An arginine on a loop of Arabidopsis thaliana MED18, subunit 18 of the Mediator of RNA polymerase II transcription, sat at the centre of the site modelled for this antibody Fv, with both the heavy chain (HC) and the light chain (LC) gathered around it.

Target sequence: MSMECVVQGIIETQHVEALEILLQGLCGVQRERLRVHELCLRSGPNLGVVSSEVRLLCDLDQPEPTWTVKHVGGAMRGAGADQISVLVRNMIESKVSKNALRMFYALGYKLDHELLKVGFAFHFQRTAHISVSVSSVNKMPKVHAIDEAVPVTPGMQIVDVTAPATSENYSEVAAAVSSFCEFLAPLVHLSKPSISTGVVPTAAAAAASLMSDGGGTTL

Starting Fv: VH: QVQLVQSGAEVKKPGASVKVSCKASGYTFRWYAMNWMRQAPGQGLEWMGWINPYTGVPKYADKFQGRVTFTLDTSISTAYMELSRLRSDDTAVYYCARDDFWSDYFDYWGQGTLVTVSS VL: DVVMTQSPLSLPVTLGQPASISCRSSQSLVWWSGNTYLHWYLQKPGQSPQLLIYKVSNRDSGVPDRFSGSGSGTDFTLKISRVEAEDVGVYYCMQSTHVPYTFGQGTKLEIK

In silico complex, binder last:
């Protein structure tokens, strides 16, 4: 079963340069530019089943746009998550053609929201393959209007740390991610993605939803 | 086919300890949590805690902290619950049940083990 | 701890008639991911509990479609559209959104 380990944090934009320098020293590989249009799709009530979420990612920094579909499933809970400081969740990711959006609409999916993520990423290959991204997250006031995107949290950027895992190794991968995050602790606090439970004020819920990979669950 | 088979009924005196076993078969033992519940005669169900067979780490409900110990023998796919310093109000049927790590519902239960504490 | 309150505690029903069991929680059972971890079990006379419904409305494999679950937040309902003799037993709701996991008091369903 395909899974991933995830932690997130926020960092003030003025501290991003220091974090980039630290990551360059830790990762030893080339910094990657990040400019990704992310479309979050949900199955509508017309499908007659429990709502599911699909994310389409379009890499805008490629000469020919590259599309990826990411199906984010349930998160590990209870005894499985006990004493584990990272989020472990089911995740399937595949390269797709530009026609995937049209295909999902034909299947009855609806656009829930979209984001533009702009920043950089590093990849760390030791005991696990760890990806770190630092990005501003931007919303479009008009559908697909990337040129009109505005920051969701001005002056703040999102730090995402992810690593692929399986049912056979998720605890080892989680430990590797936790250890990696300790090197970043002076500059950013990284923890399980979370949102408020129950009734939440709109502004706080929007910020919490942005910091979680699950977006679109905010009241 | 998934099966959880528990050890037989026990009669104990106050102050003694009891150790109940739960042998699992028909699934990969380390991929599911083992939970323990009890049910006093004529009463409802009470969750006692879990043990993660992958990590070996237990968690106990506060009420039982200090009196209960969950252990495993992974070589025979067996979980154990030991309850010490028994009191008469520990008289109950004790159940093991598994859950997956995702949805935390109990899809398979043991048959139950009656523990009677009397002087 | 989350308190789970069932009503009624005793439910005599005429064979073939519908039955409805209420379960109320002292806190929201909605997890931060949007899922609700509220489950229903049936304990038939002399047996261990068995799963009926998981996550509010999903029937377990082999559970007849006369059983249905509904609700949200703090208020939940289990319905049996036509009670059969094999449905006799004690019904429990359980929440696993919060640790410790907690059960309702049980609802004893009997054929009158």
């Amino acid at each position: 079963m395909s899974m991933e380990c995830v932690v997130q944090g926020i960092i003030e934009t003025q501290h991003v340069e220091a974090l980039e320098i630290l990551l360059q020293g830790l990762c030893g590989v080339q910094r990657e530019r990040l400019r990704v249009h992310e479309l979050c799709l949900r199955s509508g009530p017309n499908l007659g089943v429990v709502s599911s979420e699909v994310r389409l990612l379009c890499d805008l920094d490629q000469p020919e746009p590259t599309w990826t579909v990411k199906h984010v499933g349930g998160a590990m809970r209870g005894a499985g998550a006990d004493q584990i400081s990272v989020l472990v969740r089911n995740m399937i990711e595949s390269k797709v053609s530009k026609n995937a959006l049209r295909m999902f609409y034909a299947l009855g999916y609806k656009l829930d929201h979209e984001l533009l993520k702009v920043g950089f990423a590093f990849h760390f290959q030791r005991t696990a393959h760890i990806s770190v991204s630092v990005s501003s997250v931007n919303k479009m006031p008009k559908v697909h209007a990337i040129d009109e995107a505005v920051p969701v949290t001005p002056g703040m950027q999102i730090v995402d740390v992810t690593a692929p895992a399986t049912s056979e190794n998720y605890s080892e991968v989680a430990a590797a991610v936790s250890s990696f995050c300790e090197f970043l602790a002076p500059l950013v606090h990284l923890s399980k993605p979370s949102i408020s439970t129950g009734v939440v004020p709109t502004a706080a819920a929007a910020a919490a939803s942005l910091m979680s990979d699950g977006g679109g669950t905010t009241l | 086919q998934v099966q959880l088979v528990q050890s037989g009924a026990e009669v104990k005196k106050p102050g003694a300890s009891v150790k109940v076993s739960c042998k699992a078969s028909g699934y990969t033992f380390r991929w599911y949590a083992m939970n323990w519940m009890r049910q006093a005669p004529g009463q409802g169900l009470e969750w006692m805690g879990w043990i993660n067979p992958y990590t070996g780490v237990p968690k106990y409900a506060d009420k039982f902290q200090g009196r209960v110990t969950f252990t495993l023998d992974t070589s025979i796919s067996t979980a154990y619950m030991e309850l010490s310093r028994l009191r008469s109000d520990d008289t109950a049927v004790y159940y093991c049940a598994r859950d997956d790590f995702w949805s935390d519902y109990f899809d398979y239960w043991g048959q139950g083990t009656l523990v009677t504490v009397s002087s | 701890d989350v308190v789970m309150t069932q009503s009624p505690l005793s439910l005599p029903v005429t064979l073939g008639q519908p039955a409805s069991i209420s379960c109320r929680s002292s806190q929201s059972l909605v997890w931060w991911s949007g899922n609700t971890y509220l489950h229903w079990y049936l304990q038939k006379p002399g047996q261990s509990p068995q799963l009926l419904i998981y996550k509010v409305s999903n029937r377990d494999s082999g559970v007849p479609d006369r059983f249905s679950g509904s609700g949200s937040g703090t208020d939940f309902t289990l319905k049996i559209s036509r009670v059969e003799a094999e449905d006799v037993g004690v019904y429990y709701c359980m929440q696993s959104t919060h640790v410790p996991y907690t059960f309702g008091q049980g609802t004893k369903l009997e054929i009158k």

All structures and all effects on binding came from computation, and none was measured. Numbering is sequential along each chain, with no antibody scheme, and residues without an HC or LC label belong to the target.

In the starting complex that arginine, Arg77, formed a salt bridge with HC Asp104, lay against LC Trp31 and LC Tyr37, and was hydrogen-bonded to the backbones of HC Phe101, LC Ser96 and LC Thr97. Each variant was built on and compared with the incumbent, the best design up to that point.

LC Trp32Leu replaced a CDR-L1 tryptophan that rested against Leu87, Ser194 and Ile195. The variant was a poorer predicted binder and was dropped. Leucine kept Ile195 and made a main-chain hydrogen bond with Ser196, but lost Leu87 and Ser194. It probably gave up part of the ring's packing without offering a polar side chain in return.

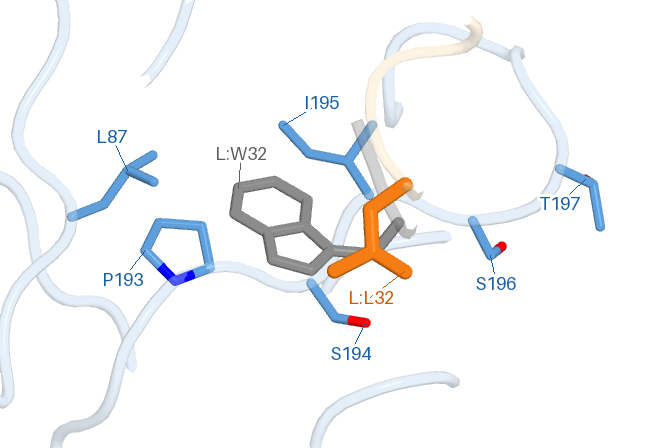
LC Trp32Leu near Leu87 and Pro193 to Thr197, with the old side chain in gray, the new one in orange and target residues in blue. The close-ups each come from a single predicted structure, whose polar contacts are dashed; the discussion ignores those that don't recur across predictions.

HC Ala33Ile enlarged a CDR-H1 residue that only grazed Ala79. This swap was predicted to be very harmful, and alanine stayed. No reliable binding arrangement emerged, so the cause is uncertain, but a branched side chain may not fit so close to the target's short helix.

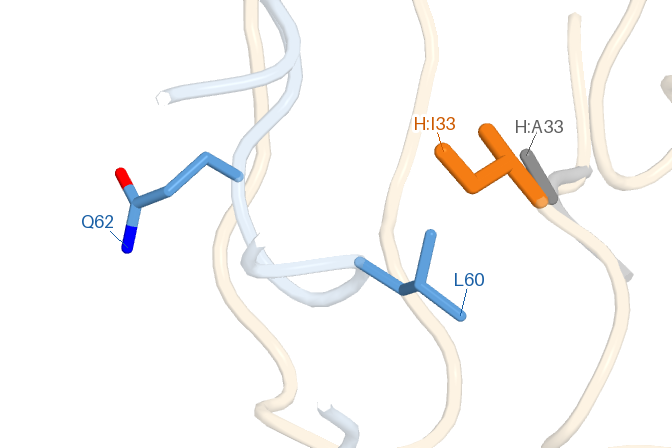
HC Ala33Ile with the binders superimposed, shown with Leu60 and Gln62.

In CDR-H2, HC Val57Phe put an aromatic ring where valine had just reached Asp82 and Gln83. Predicted binding was about the same, and the incumbent stood. The ring settled against Gln83 and nearby HC residues gained contacts with Ser167, Asn169 and Tyr170. However, HC Asp104 lost its packing against Arg77, as did LC Trp32 against Ile195, so gains and losses may have cancelled.

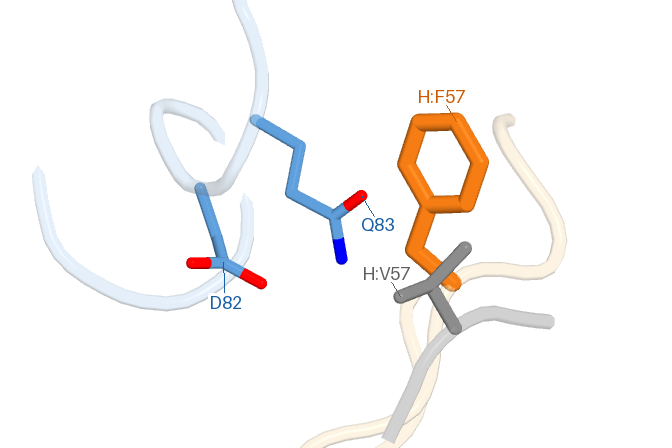
HC Val57Phe beside Asp82 and Gln83.

HC Val57Tyr placed a different ring at the same lightly engaged spot next to Asp82 and Gln83. This variant was expected to be a stronger binder and became the incumbent. Tyrosine lay against Gln83, HC Asn52 added packing against Ala79, and nothing was lost elsewhere. Since phenylalanine had also reached Gln83, the hydroxyl likely made the difference, perhaps by suiting these polar surroundings, although no hydrogen bond from it to the target appeared.

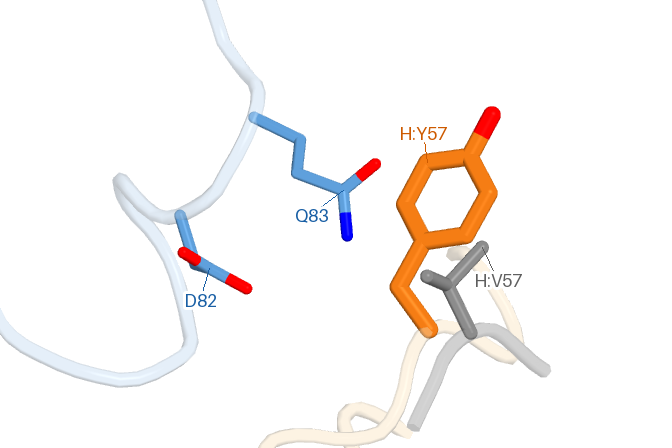
HC Val57Tyr beside Asp82 and Gln83.

HC Asn52Gln added one methylene to a CDR-H2 side chain that touched Ala79 and hydrogen-bonded to its backbone. The result was a far poorer predicted binder, and it was set aside. The Fv could no longer be placed with confidence. Both residues carry an amide, which suggests that the bond to Ala79 depended on asparagine's shorter reach.

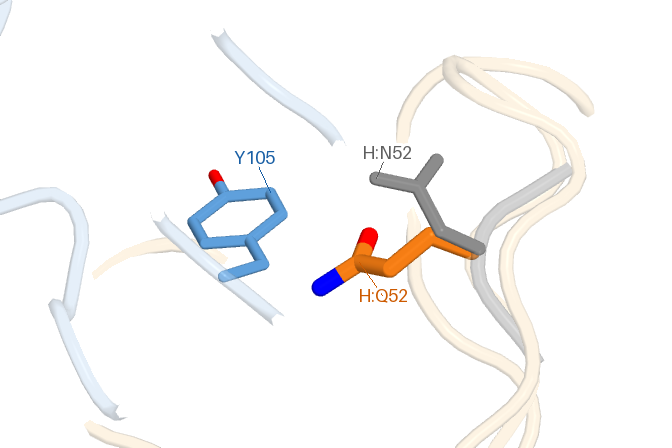
HC Asn52Gln with the binders superimposed, shown with target Tyr105.

LC Trp31Tyr exchanged one of the CDR-L1 rings lying against Arg77. The swap was predicted to be harmless, but brought no clear gain and was not kept. Tyrosine maintained the arginine contact, while HC Trp31 and HC Tyr54 picked up contacts and LC Trp32 lost Ser194. Either aromatic face can plausibly accommodate a positively charged guanidinium group.

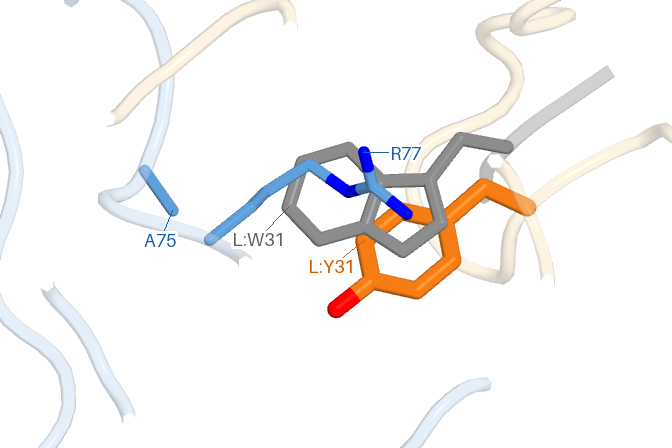
LC Trp31Tyr next to Ala75 and Arg77.

HC Lys59Gln removed the charge from a CDR-H2 residue in marginal contact with Asp82. A much weaker binder was expected, so lysine remained. There was no dependable structure to inspect, but attraction between lysine and the acidic Asp82 may have mattered more than their slight contact implied.

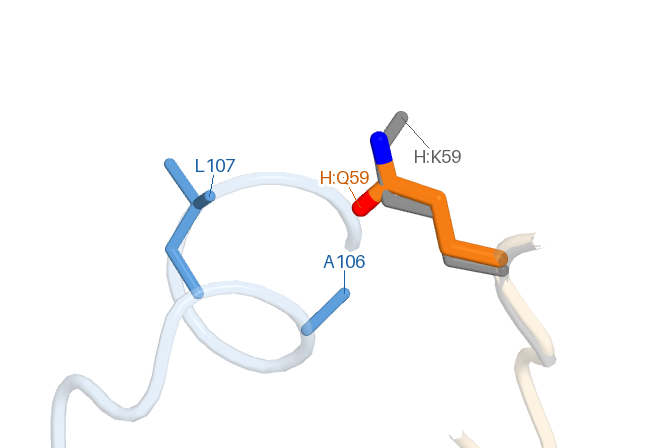
HC Lys59Gln with the binders superimposed, shown with Ala106 and Leu107.

HC Trp102Ser cut back a CDR-H3 tryptophan that spread across Met3, Gly74, Ala75, Met76, Arg89 and Asn90. The variant was a comparable predicted binder and did not displace the incumbent. The Fv, however, sat differently, with the serine against target Tyr105. The tie therefore compared different binding modes and did not show that the original one could spare the tryptophan.

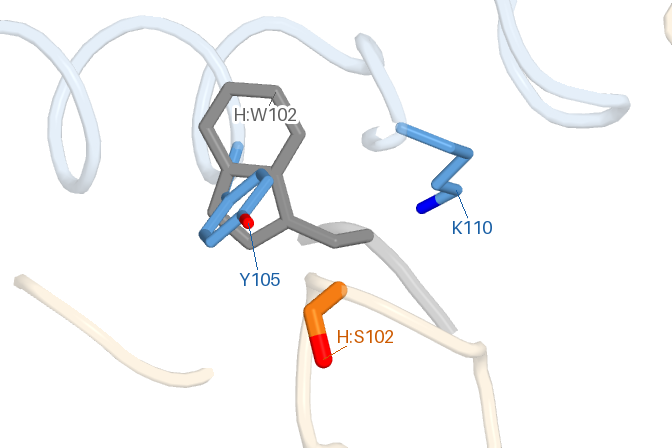
HC Trp102Ser with the binders superimposed, shown with target Tyr105 and Lys110.

HC Lys59Ser put a short hydroxyl side chain in place of the lysine bordering Asp82. It was predicted to be severely harmful and was discarded. As with glutamine, no trustworthy complex resulted. That neutral polar residues of different lengths fared alike pointed to a need for lysine's charge, or possibly its long reach.

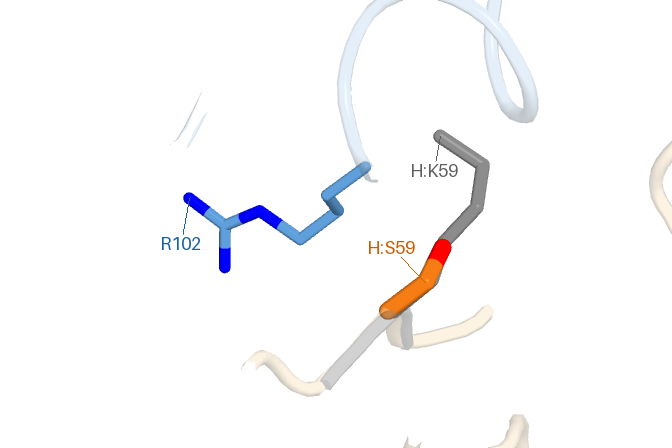
HC Lys59Ser with the binders superimposed, shown with Arg102.

LC Trp31Tyr/Ser33Asp combined the earlier ring exchange at Arg77 with a swap at a CDR-L1 serine that had no consistent target contact. The pair gave a better predicted binder, and both swaps were carried forward. LC Tyr31 lay against Arg77, and LC Asp33 just reached it. Tyrosine alone had changed little, so the gain probably came from the aspartate, alone or in concert with it, adding negative charge near the arginine.

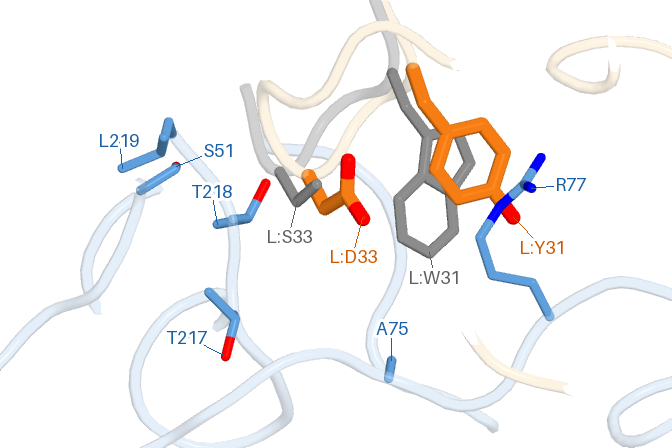
LC Trp31Tyr/Ser33Asp with Ser51, Ala75, Arg77 and Thr217 to Leu219.

LC Trp32His/Thr97Trp altered the tryptophan resting on Ile195 and a CDR-L3 threonine whose backbone bonded to Arg77. This variant was expected to be a weaker binder, and the incumbent held. The backbone bond survived, but histidine only brushed Ser196, Gly198 and Val199. Despite some new contacts elsewhere, packing was lost between HC Asp104 and Arg77, HC Trp102 and Gly74, and HC Trp31 and Ser167. Either the loss of Ile195 or the added bulk near Arg77 could have been responsible.

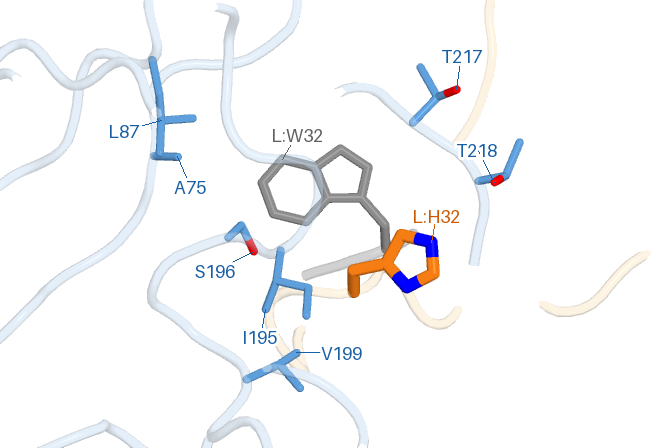
LC Trp32His among target residues including Leu87, Ile195, Ser196 and Val199.

HC Tyr54Gly/Asp104Glu removed a CDR-H2 ring that lay against Tyr170 and Ser171 and hydrogen-bonded to Glu172 and the Glu168 backbone, and it lengthened the CDR-H3 acid paired with Arg77. Together the swaps were predicted to be neutral, and neither was retained. Glycine scarcely met Ser171, while glutamate preserved the salt bridge and added a bond to the Gly78 backbone. HC Arg30 and HC Trp31 also gained contacts with Glu168. These additions may have offset the missing ring, or the ring may have contributed little overall.

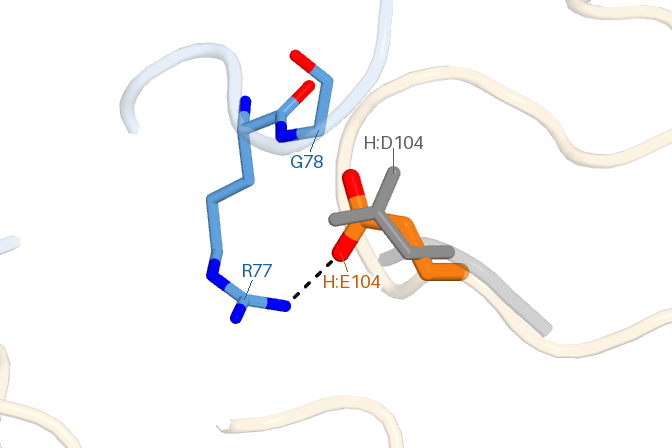
HC Asp104Glu beside Arg77 and Gly78.

HC Trp50Leu/Tyr54Thr changed that same tyrosine along with the CDR-H2 tryptophan covering Gly78, Ala79 and Asp82. The outcome was a much poorer predicted binder, which went no further. Its placement on the target was too uncertain to interpret. Losing the broad indole over the short helix seemed the likelier cause, given that the tyrosine had been removed in the previous variant, but neither swap was tested alone.

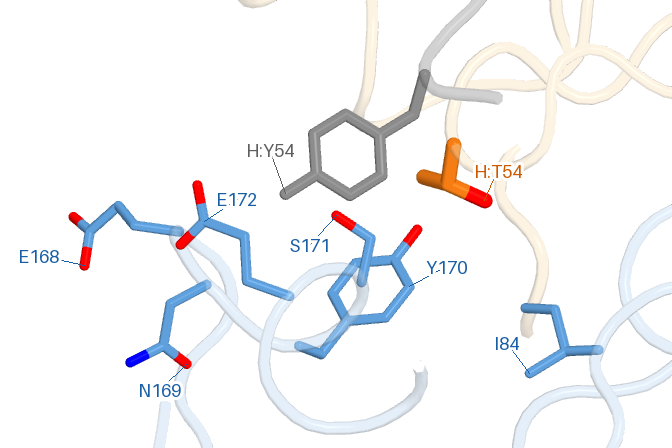
HC Tyr54Thr with Ile84 and Glu168 to Glu172.

HC Tyr54Ser/LC Trp32Asn put small polar residues in place of the tyrosine along the Glu168 to Glu172 stretch and the tryptophan on Ile195. The variant was expected to be a far stronger binder and took over as incumbent. Serine kept contact with Tyr170 and bonded through its backbone to Ser171. Asparagine stayed against Ile195 and formed a main-chain hydrogen bond with Thr197. Nearby, HC Arg30 gained a salt bridge with Glu172 and packing against Glu168, to which HC Trp31 now hydrogen-bonded. Smaller side chains may have let both loops settle closer to the target, though the credit could not be divided between the swaps.

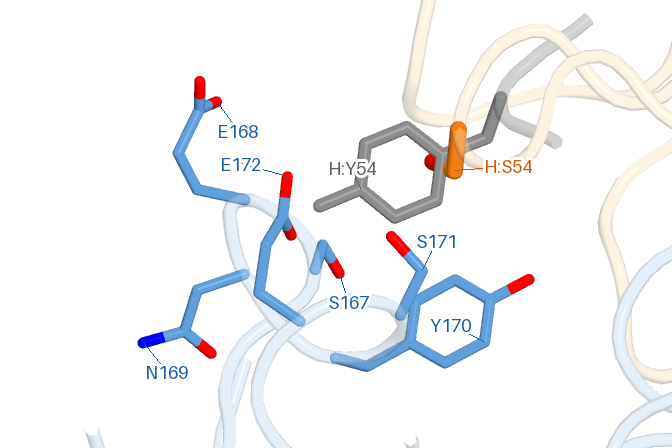
HC Tyr54Ser alongside Ser167 to Glu172.

The best design overall carried HC Tyr54Ser/Val57Tyr and LC Trp31Tyr/Trp32Asn/Ser33Asp, and it was a far better predicted binder than the starting Fv.

Final Fv: VH: QVQLVQSGAEVKKPGASVKVSCKASGYTFRWYAMNWMRQAPGQGLEWMGWINPSTGYPKYADKFQGRVTFTLDTSISTAYMELSRLRSDDTAVYYCARDDFWSDYFDYWGQGTLVTVSS VL: DVVMTQSPLSLPVTLGQPASISCRSSQSLVYNDGNTYLHWYLQKPGQSPQLLIYKVSNRDSGVPDRFSGSGSGTDFTLKISRVEAEDVGVYYCMQSTHVPYTFGQGTKLEIK

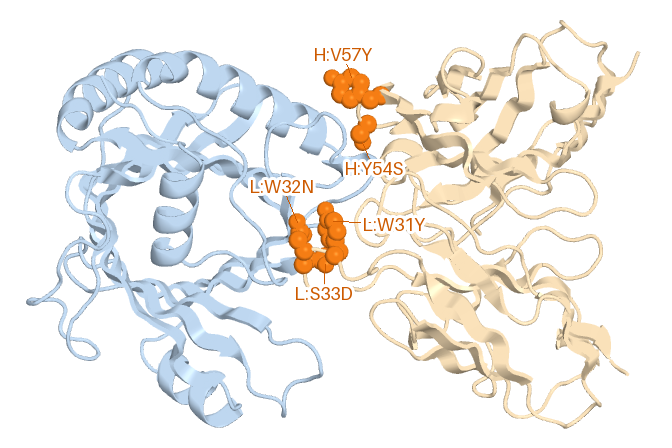
The whole final complex, with MED18 in pale blue, the Fv in pale orange and side chains that differ from the start as orange spheres.

The predictions favored a binder that surrounded Arg77 with aromatic faces at LC 31 and LC 37, an acid at HC 104, backbone hydrogen bonds from CDR-H3 and CDR-L3, and probably further negative charge at LC 33. Large rings at HC 50, HC 101 and HC 102 covered the surface from Gly74 to Asp82, and tyrosine at HC 57 suited Gln83 better than valine or phenylalanine did. At the edges of the site, small polar residues at HC 54 and LC 32 were favored as a pair, with HC Arg30 engaging Glu168 and Glu172.

The swaps to avoid, on the same computed evidence, lay mostly around Ala79 and Asp82: added bulk at HC Ala33, a longer amide at HC Asn52, loss of charge at HC Lys59 and, less certainly, a smaller residue at HC Trp50. Leucine at LC 32 was also disfavored, as was histidine there combined with tryptophan at LC 97.